Interviewer: The surface this antibody Fv covers lies on the N-terminal domain of bacterial HPr serine kinase. It brings together both ends of the domain, parts of its helices and an acidic loop leading into a strand.

The target sequence is: MNLKEICEVIGAKVVCGEKLLGTEIEFAFSSDLMSDVLTVQCDNLLLITGLTNLQAIRTAEMSDIPCVLFVRNKPITDEMIELAEESDIVVLQSTRSLFFVTGELYKVGLKPVY

The starting binder is: VH: QVQLQESGPGLVKPSETLSLTCTVSGFPVGKEDWHWVRQAPGKGLEWLGVIEYTEETHYNTPFTSRLTISVDTSKNQFSLKLSSVTAADTAVYYCAREYVKSFDHWGQGTLVTVSS VL: EIVLTQSPDFQSVTPKEKVTITCRASQSVHLVLHWYQQKPDQSPKLLIKHASFLHSGIPSRFSGSGSGTDFTLTINSLEAEDAATYYCQQGFVYPWTFGQGTKLEIK

The predicted pose of the binder on its target:
């Protein structure tokens, strides 16, 4: 499922990386704990998190994660957008909770890492 | 490019075991969920079962006692065995790759006839 | 088991007409309903995934809609190459099931 389709399934907003919405996603990982995210080695991964800060983007960069989806409509700073764009990371935003977004994407066939 | 090809005997005797192999190219077999689907002549499509990337299996209810799906990562193949076959098992057998709960790649299909 | 019932079983259609095929599920399948085209002696081909998402390489004259139990495949301005049998499939719960098929022929 590509990122454009994922946005349509859950009603997410594209914050940056619109030209990369054709990127295929196969797996998802939901966590607010970036130390756990760093242990995940998985291609085509969507990171789903409520931790809306620059460290989440740095973690995605370090782990070669192509997309981060922030939940609960927390503000995304210009500094986060700049780093994400520089690293070719798509940033999505949802007003919904971590559980809702994770559950909806699981039902349509995104796979757990473990 | 992901490609799938079924192989195996086209003729199987009643009461024997139907055995088919799907050879996968262009992608590691251990990274996806793989399905078997069949179609009796002039009939619709029937889902048989799946082997998941975890190697967990799920089979359609009529086949739970007769069907085995397995994977061989060293040959990049997955296989179907259907025991105690009858004429009702005559069909074209397809292997297919799961894509978000759908089937985006199919083998060309192989006809298996169950006859004495 | 979720039974998928397609309508109609058969339709003879004139080129350039709009064609509508329906699929009804016996229970909700949410959005996890897909459409396939199968021509004689060929493998099924994925057209539409998750009710409405056009699969890569499929012409834009194909579209899908619906959720829950009622789904529709639409072919706008039918072409001769669209003569085939069409199947819906649910992937929401095991066992996965297909509709009985809808055969389209060109007049």
């Amino acid at each position: 499922m590509n990122l454009k389709e994922i946005c349509e399934v859950i009603g997410a907003k594209v914050v940056c990386g619109e030209k990369l919405l054709g990127t295929e996603i196969e797996f998802a990982f939901s966590s607010d704990l970036m130390s756990d995210v760093l242990t995940v080695q998985c291609d085509n991964l969507l990171l789903i998190t409520g931790l809306t800060n620059l460290q989440a983007i740095r973690t995605a960069e370090m782990s070669d994660i192509p997309c981060v989806l922030f939940v609960r409509n927390k503000p995304i700073t210009d500094e986060m957008i700049e780093l994400a764009e520089e690293s070719d990371i798509v940033v999505l935003q949802s007003t919904r909770s971590l559980f809702f977004v994770t559950g909806e994407l699981y039902k349509v066939g995104l796979k757990p890492v473990y | 490019q992901v490609q799938l090809q079924e192989s195996g005997p086209g003729l199987v005797k009643p009461s024997e075991t139907l055995s088919l192999t799907c050879t996968v190219s262009g992608f590691p077999v251990g990274k996806e969920d793989w399905h078997w689907v069949r179609q009796a002549p002039g009939k619709g499509l029937e889902w048989l079962g799946v082997i998941e990337y975890t190697e967990e299996t799920h089979y359609n209810t009529p086949f739970t006692s007769r069907l085995t799906i397995s994977v061989d990562t060293s040959k990049n193949q997955f296989s179907l065995k259907l025991s105690s076959v009858t004429a009702a098992d005559t069909a074209v057998y397809y292997c297919a790759r799961e894509y978000v709960k759908s089937f985006d790649h199919w083998g060309q299909g192989t006809l298996v006839t169950v006859s004495s | 088991e979720i039974v998928l019932t397609q309508s109609p079983d058969f339709q003879s259609v004139t080129p350039k007409e709009k064609v509508t095929i329906t699929c009804r599920a016996s229970q909700s399948v949410h959005l996890v309903l897909h459409w396939y085209q199968q021509k004689p002696d060929q493998s099924p081909k994925l057209l539409i995934k998750h009710a409405s998402f056009l699969h890569s390489g499929i012409p834009s004259r194909f579209s899908g809609s619906g959720s829950g139990t009622d789904f529709t495949l639409t072919i706008n301005s039918l072409e001769a190459e669209d003569a085939a049998t069409y199947y819906c499939q649910q992937g929401f719960v095991y066992p996965w099931t297909f509709g009985q098929g809808t055969k389209l022929e060109i007049k």

Numbering runs sequentially along each chain, without an antibody scheme. How do the two meet?

Designer: The structures and outcomes here are all computed, so experiments might show something different. VH Glu32 and Asp33 form salt bridges with target Lys111, and VH Tyr53 rests against target Phe27 and Lys111. VH Tyr99, Val100 and Lys101 span target Met1, Glu24 and Gly109. VL Lys49, His50 and Phe53 cover target Met1, Glu5, Glu8, Val9 and Val108.

Interviewer: How would binding shift if the binder took on VH K31D?

Designer: It would likely weaken a great deal. This CDR-H1 lysine only grazes target Glu26 and Lys111, and with aspartate the binder has no reliable placement. Another acid near target Glu26 may be repelled, but that is an inference.

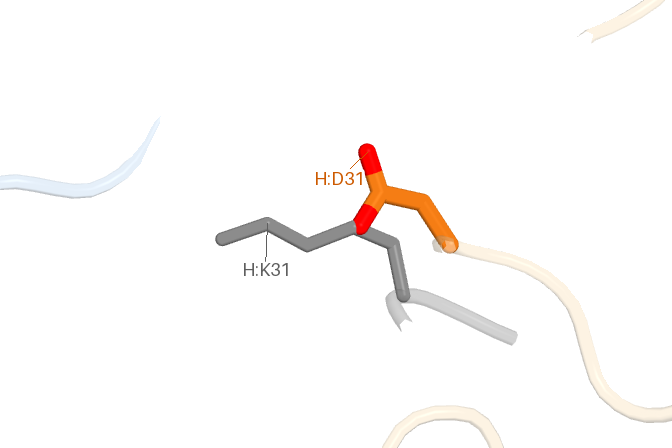
The site of VH K31D, with no target residue near enough to draw; close-ups show old side chains in gray, new ones in orange and target residues in blue. Each close-up shows one of several predicted models, with close polar atoms joined by dashes; some don't hold up in repeat predictions, and the text doesn't count them.

Interviewer: Do VH Y99H, VH V100L and VL V32E make the binder stickier?

Designer: No, it is predicted to be far less sticky. In CDR-H3, VH Tyr99 hydrogen-bonds to target Glu24 and the Met1 backbone, while VH Val100 leans on that methionine. VL Val32 just brushes target Lys107. The new pose is uncertain. Histidine may be too short to reach the tyrosine's partners, though any of the swaps could be responsible.

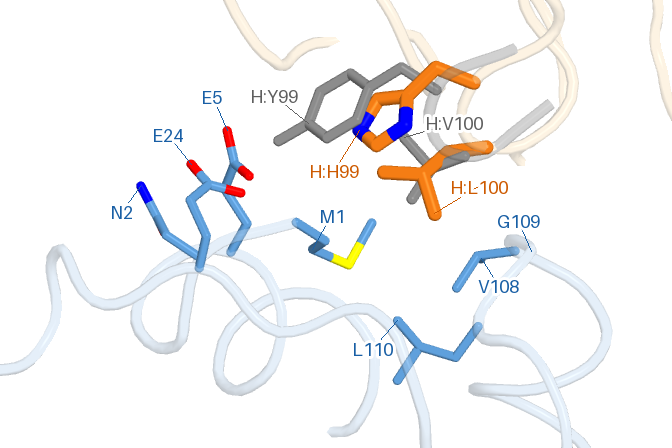
VH V100L and Y99H, with target residues including Met1, Glu24 and Gly109.

Interviewer: Would you expect VH Y53L, VH K101F and VL K49R to help it engage the target?

Designer: No, I expect them to hinder it severely. VH Tyr53, in CDR-H2, adds a hydrogen bond to the target Pro112 backbone to its ring packing. VH Lys101 lies against target Gly109, and framework VL Lys49 pairs with target Glu5. Leucine offers neither ring nor hydroxyl, but without a dependable pose I cannot separate that loss from the other changes.

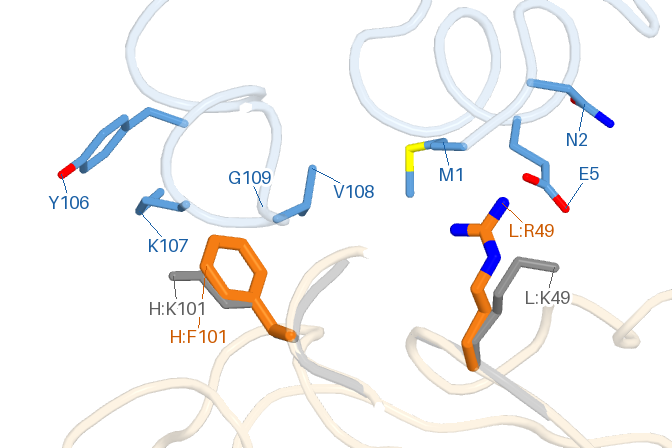
VH K101F and VL K49R laid onto the earlier design's pose, near target Glu5, Val108 and Gly109.

Interviewer: I need a binder at least as good as the running best, still the start. Does VH E32N clear that bar?

Designer: Yes, and it is predicted to surpass it. VH Glu32, in CDR-H1, bridges to target Lys111 but also sits close to the negative target Glu26. Asparagine only skims the lysine. Elsewhere, VH Glu98 picks up a salt bridge to target Lys111, and VH Tyr99 loses its packing against target Met1. Relief from repulsion plausibly outweighs the lost contacts. E32N is carried forward.

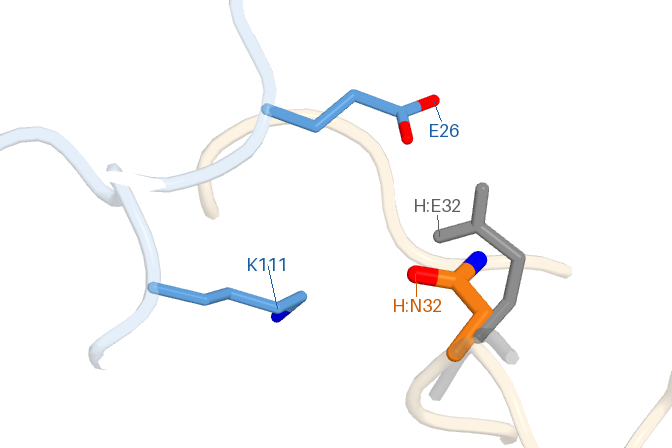
VH E32N beside target Glu26 and Lys111.

Interviewer: In brief, what is the expected effect of VH K101Q?

Designer: It is expected to diminish binding sharply. The CDR-H3 lysine rests on target Gly109. Glutamine keeps that contact, adds target Val108 and hydrogen-bonds to the backbone of target Lys107 and Gly109, while VH Tyr99 regains its packing on target Met1. These richer contacts do not explain the result. The lost positive charge may matter against an acid-rich target.

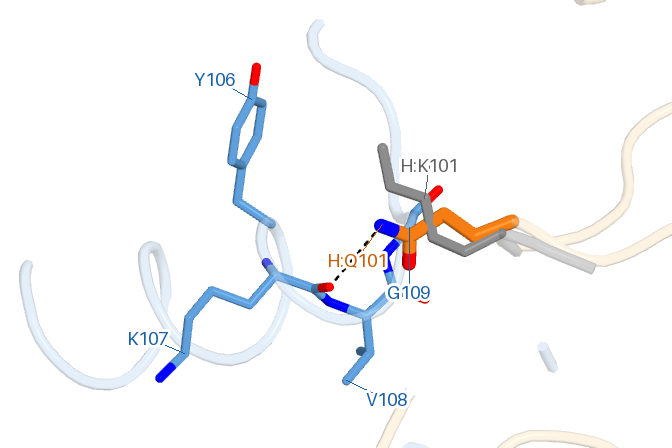
VH K101Q with target Tyr106, Lys107, Val108 and Gly109.

Interviewer: How would binding shift with VH K101V, VL V32I and VL H50L?

Designer: It would probably become much weaker. VL His50, in CDR-L2, lies against target Met1 and Val108 and hydrogen-bonds to the latter's backbone, which a leucine side chain cannot do. VH Lys101 gives up its charge beside target Gly109, while VL Val32 has only glancing contact with target Lys107 and Val108 to lose. No trustworthy pose emerges, so the individual effects stay unresolved.

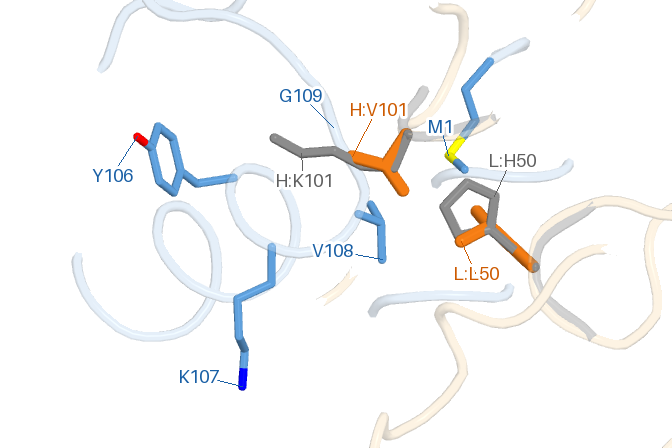
VL H50L and VH K101V superimposed on the earlier design's pose, with target Met1, Val108 and Gly109.

Interviewer: Do VH K31M, VH Y99M and VL H30R make it stickier?

Designer: No, much less sticky in the prediction. In the running best, VH Lys31 has no lasting contact, and VL His30 hardly reaches target Lys107. VH Tyr99 is the most engaged, bonding to target Met1 and Glu24, so losing its hydroxyl-bearing ring is a reasonable suspect. The variant cannot be placed well enough to confirm that.

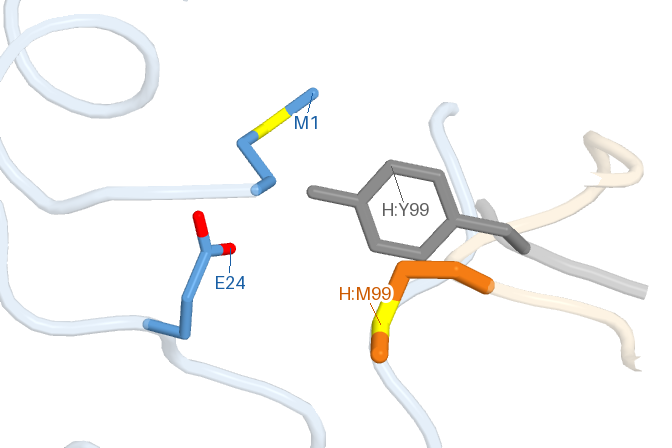
VH Y99M next to target Met1 and Glu24.

Interviewer: Would you expect VH F103L to help engagement?

Designer: No, predicted engagement seems about the same. Neither side chain at this CDR-H3 position keeps in contact with the target. VH Tyr53 loses its packing against target Phe27, at no evident cost. The running best still carries E32N alone.

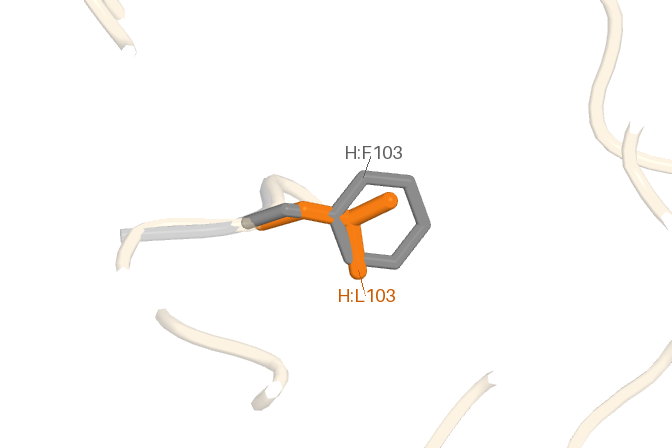
VH F103L, with no target residue close enough to show.

Interviewer: Does VL F53Y at least match the running best?

Designer: No, it is predicted to fall far short. Both rings at this CDR-L2 position sit against target Glu5, Glu8 and Val9, on a helix. Elsewhere, VH Tyr53 comes off target Phe27, and VL Phe92 comes off target Lys107. The local contacts do not explain so large a drop, though the added hydroxyl might be costly to bury or might nudge the binder aside.

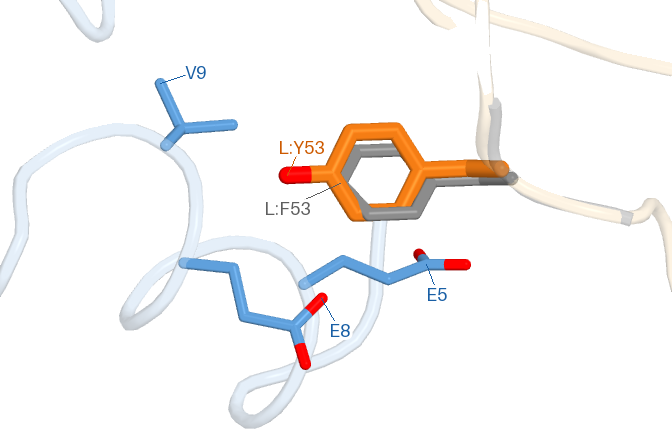
VL F53Y against target Glu5, Glu8 and Val9.

Interviewer: What is the expected effect of VH N32E, VH K101R and VL V93S?

Designer: They are expected to diminish binding. VH Arg101 extends the lysine's contact with target Gly109 to Lys107 and Val108, and bonds to the backbone of target Tyr106 and Lys107. VL position 93 has no steady contact either way. VH Glu32, however, returns beside target Glu26, this time without its salt bridge. That fits the idea of repulsion there, although this design does not isolate it.

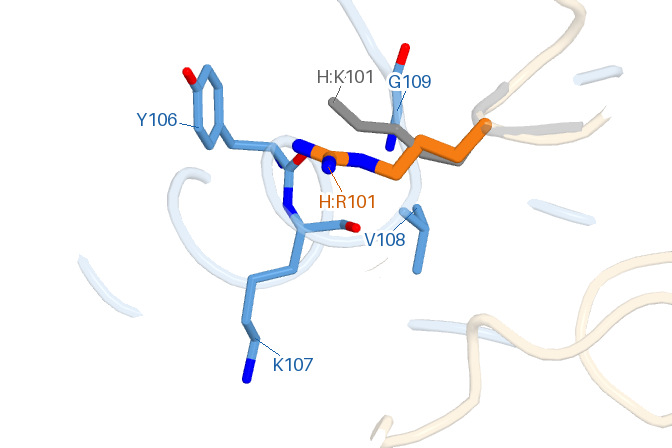
VH K101R alongside target Tyr106 through Gly109.

Interviewer: How would binding shift if the binder took on VH F27L, Y99F and K101R?

Designer: It would probably strengthen. VH Leu27 drops the phenylalanine's faint touch on target Glu26. VH Phe99 gives up the tyrosine's hydrogen bonds but lies against target Glu24 and Glu26, and VH Arg101 stays on target Gly109. VH Val100 now meets that glycine too, VL His30 settles against target Lys107, and the bridge from VH Glu98 to target Lys111 disappears. No single swap earns the credit, but keeping a ring at VH 99 and a positive charge at VH 101 appears workable. All three are carried forward.

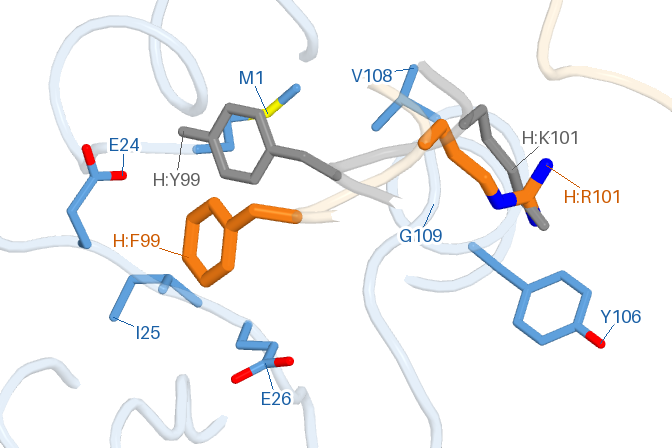
VH Y99F and K101R, with target residues including Met1, Glu24, Glu26 and Gly109.

Interviewer: Do VH E98S, F99Y and R101K make it stickier?

Designer: Yes, it is predicted to be stickier. VH Tyr99 recovers the hydrogen bonds to target Glu24 and the Met1 backbone while staying against target Glu26. VH Lys101 touches target Gly109 as arginine does. Neither glutamate nor serine at VH 98 holds a contact here. The restored bonds may help, as may removing an acid from a loop that faces target acids. This becomes the running best, carrying VH F27L, E32N and E98S.

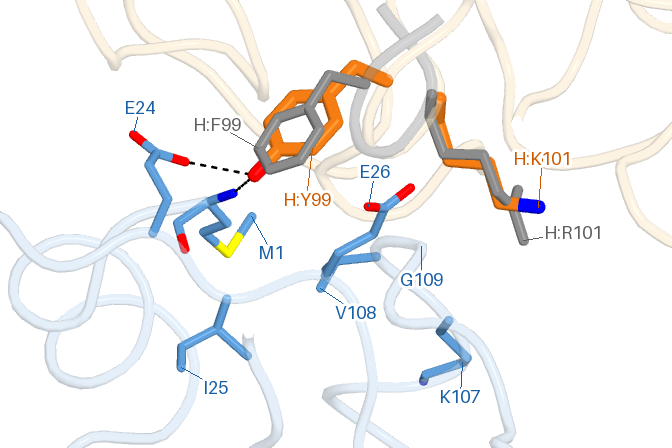
VH F99Y and R101K near target Met1, Glu24, Glu26 and Gly109.

Interviewer: Would you expect VH K31W, VL H50V and VL F53H to help engagement?

Designer: No, they are expected to hinder it greatly. VH Lys31 has no stable partner, but VL His50 bonds to the target Val108 backbone, and VL Phe53 covers target Glu5, Glu8 and Val9. Valine cannot supply that side-chain bond, and histidine is smaller and more polar than phenylalanine. Disrupting CDR-L2 is a plausible cause, though the variant's pose is too uncertain to inspect.

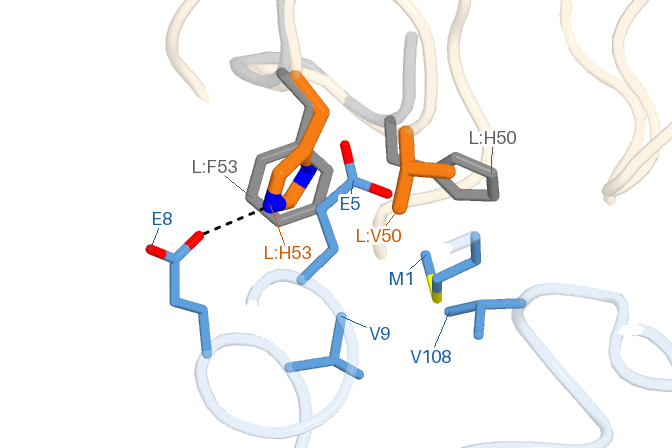
VL F53H and H50V with target Met1, Glu5, Glu8, Val9 and Val108.

Interviewer: Is a design with VH G30S, Y99S and K101R at least as good as the running best?

Designer: No, the prediction has it falling short. VH Ser99 hydrogen-bonds to target Glu26 but loses the ring packing and the bonds to target Met1 and Glu24. VH position 30 remains without steady contact, and VH Arg101 keeps target Gly109. VH Arg97 gains a salt bridge to target Glu26, and VH Val100 reaches target Leu110. I suspect these gains cannot make up for the missing ring.

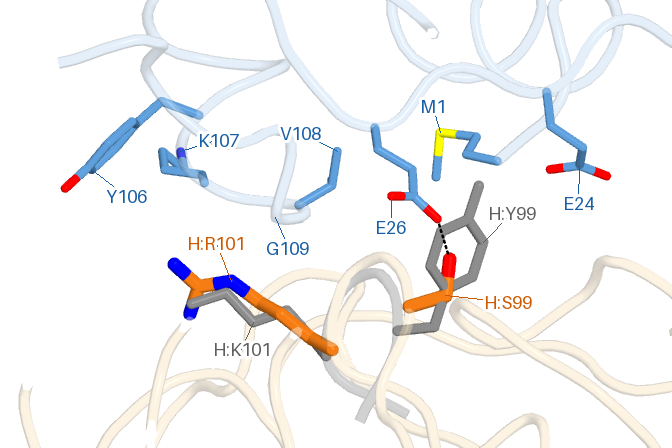
VH Y99S and K101R, with target residues including Glu24, Glu26 and Gly109.

Interviewer: Briefly, what is the expected effect of VH D33Q?

Designer: It is expected to diminish binding. The salt bridge from this CDR-H1 aspartate to target Lys111 becomes a hydrogen bond from neutral glutamine. VH Tyr99 gains a bond to the target Ile25 backbone, but the charge pair seems to be worth more. The swap is not kept.

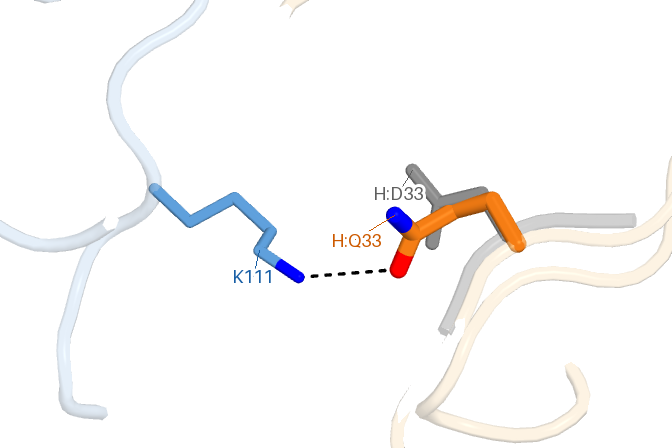
VH D33Q beside target Lys111.

Interviewer: Which design is best overall?

Designer: The one with VH F27L, E32N and E98S. Its predicted binding is far better than the start's, and its interface is modelled with confidence.

Its sequence is: VH: QVQLQESGPGLVKPSETLSLTCTVSGLPVGKNDWHWVRQAPGKGLEWLGVIEYTEETHYNTPFTSRLTISVDTSKNQFSLKLSSVTAADTAVYYCARSYVKSFDHWGQGTLVTVSS VL: EIVLTQSPDFQSVTPKEKVTITCRASQSVHLVLHWYQQKPDQSPKLLIKHASFLHSGIPSRFSGSGSGTDFTLTINSLEAEDAATYYCQQGFVYPWTFGQGTKLEIK

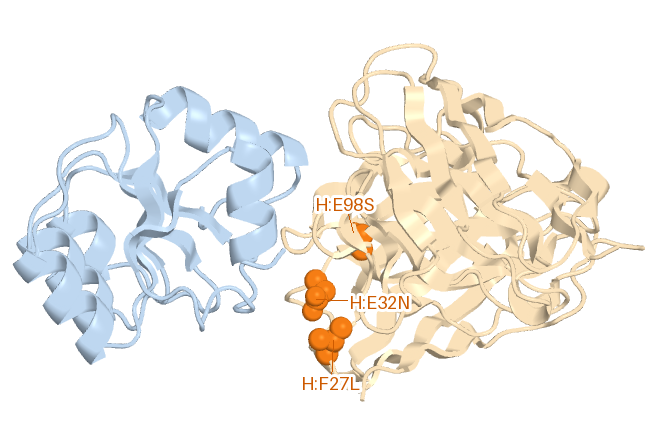
The whole final complex, with the target in pale blue, the binder in pale orange and the side chains changed by VH F27L, E32N and E98S as orange spheres.

Interviewer: What does this target want from a binder?

Designer: The predictions favor an acid at VH 33 to pair with target Lys111, and neutral asparagine at VH 32, near target Glu26. They favor an aromatic ring at VH 99, where tyrosine can also bond to target Met1 and Glu24, and lysine or arginine at VH 101, over target Gly109. At VL 53, they prefer phenylalanine against the target helix.

The best design also keeps VH Tyr53 against target Phe27 and Lys111, VH Val100 on target Met1 and Gly109, VL Lys49 paired with target Glu5, and VL His50 bonded to target Val108. These change only alongside other swaps, so their individual importance is less certain. VL His30, Leu31 and Phe92 complete the interface around target Glu104, Val9 and Lys107.

The predictions argue against acids at VH 31 or 32, neutral replacements at VH 33 or 101, and even an added hydroxyl at VL 53. On this surface, they appear to favor well-placed charge over simply adding contacts.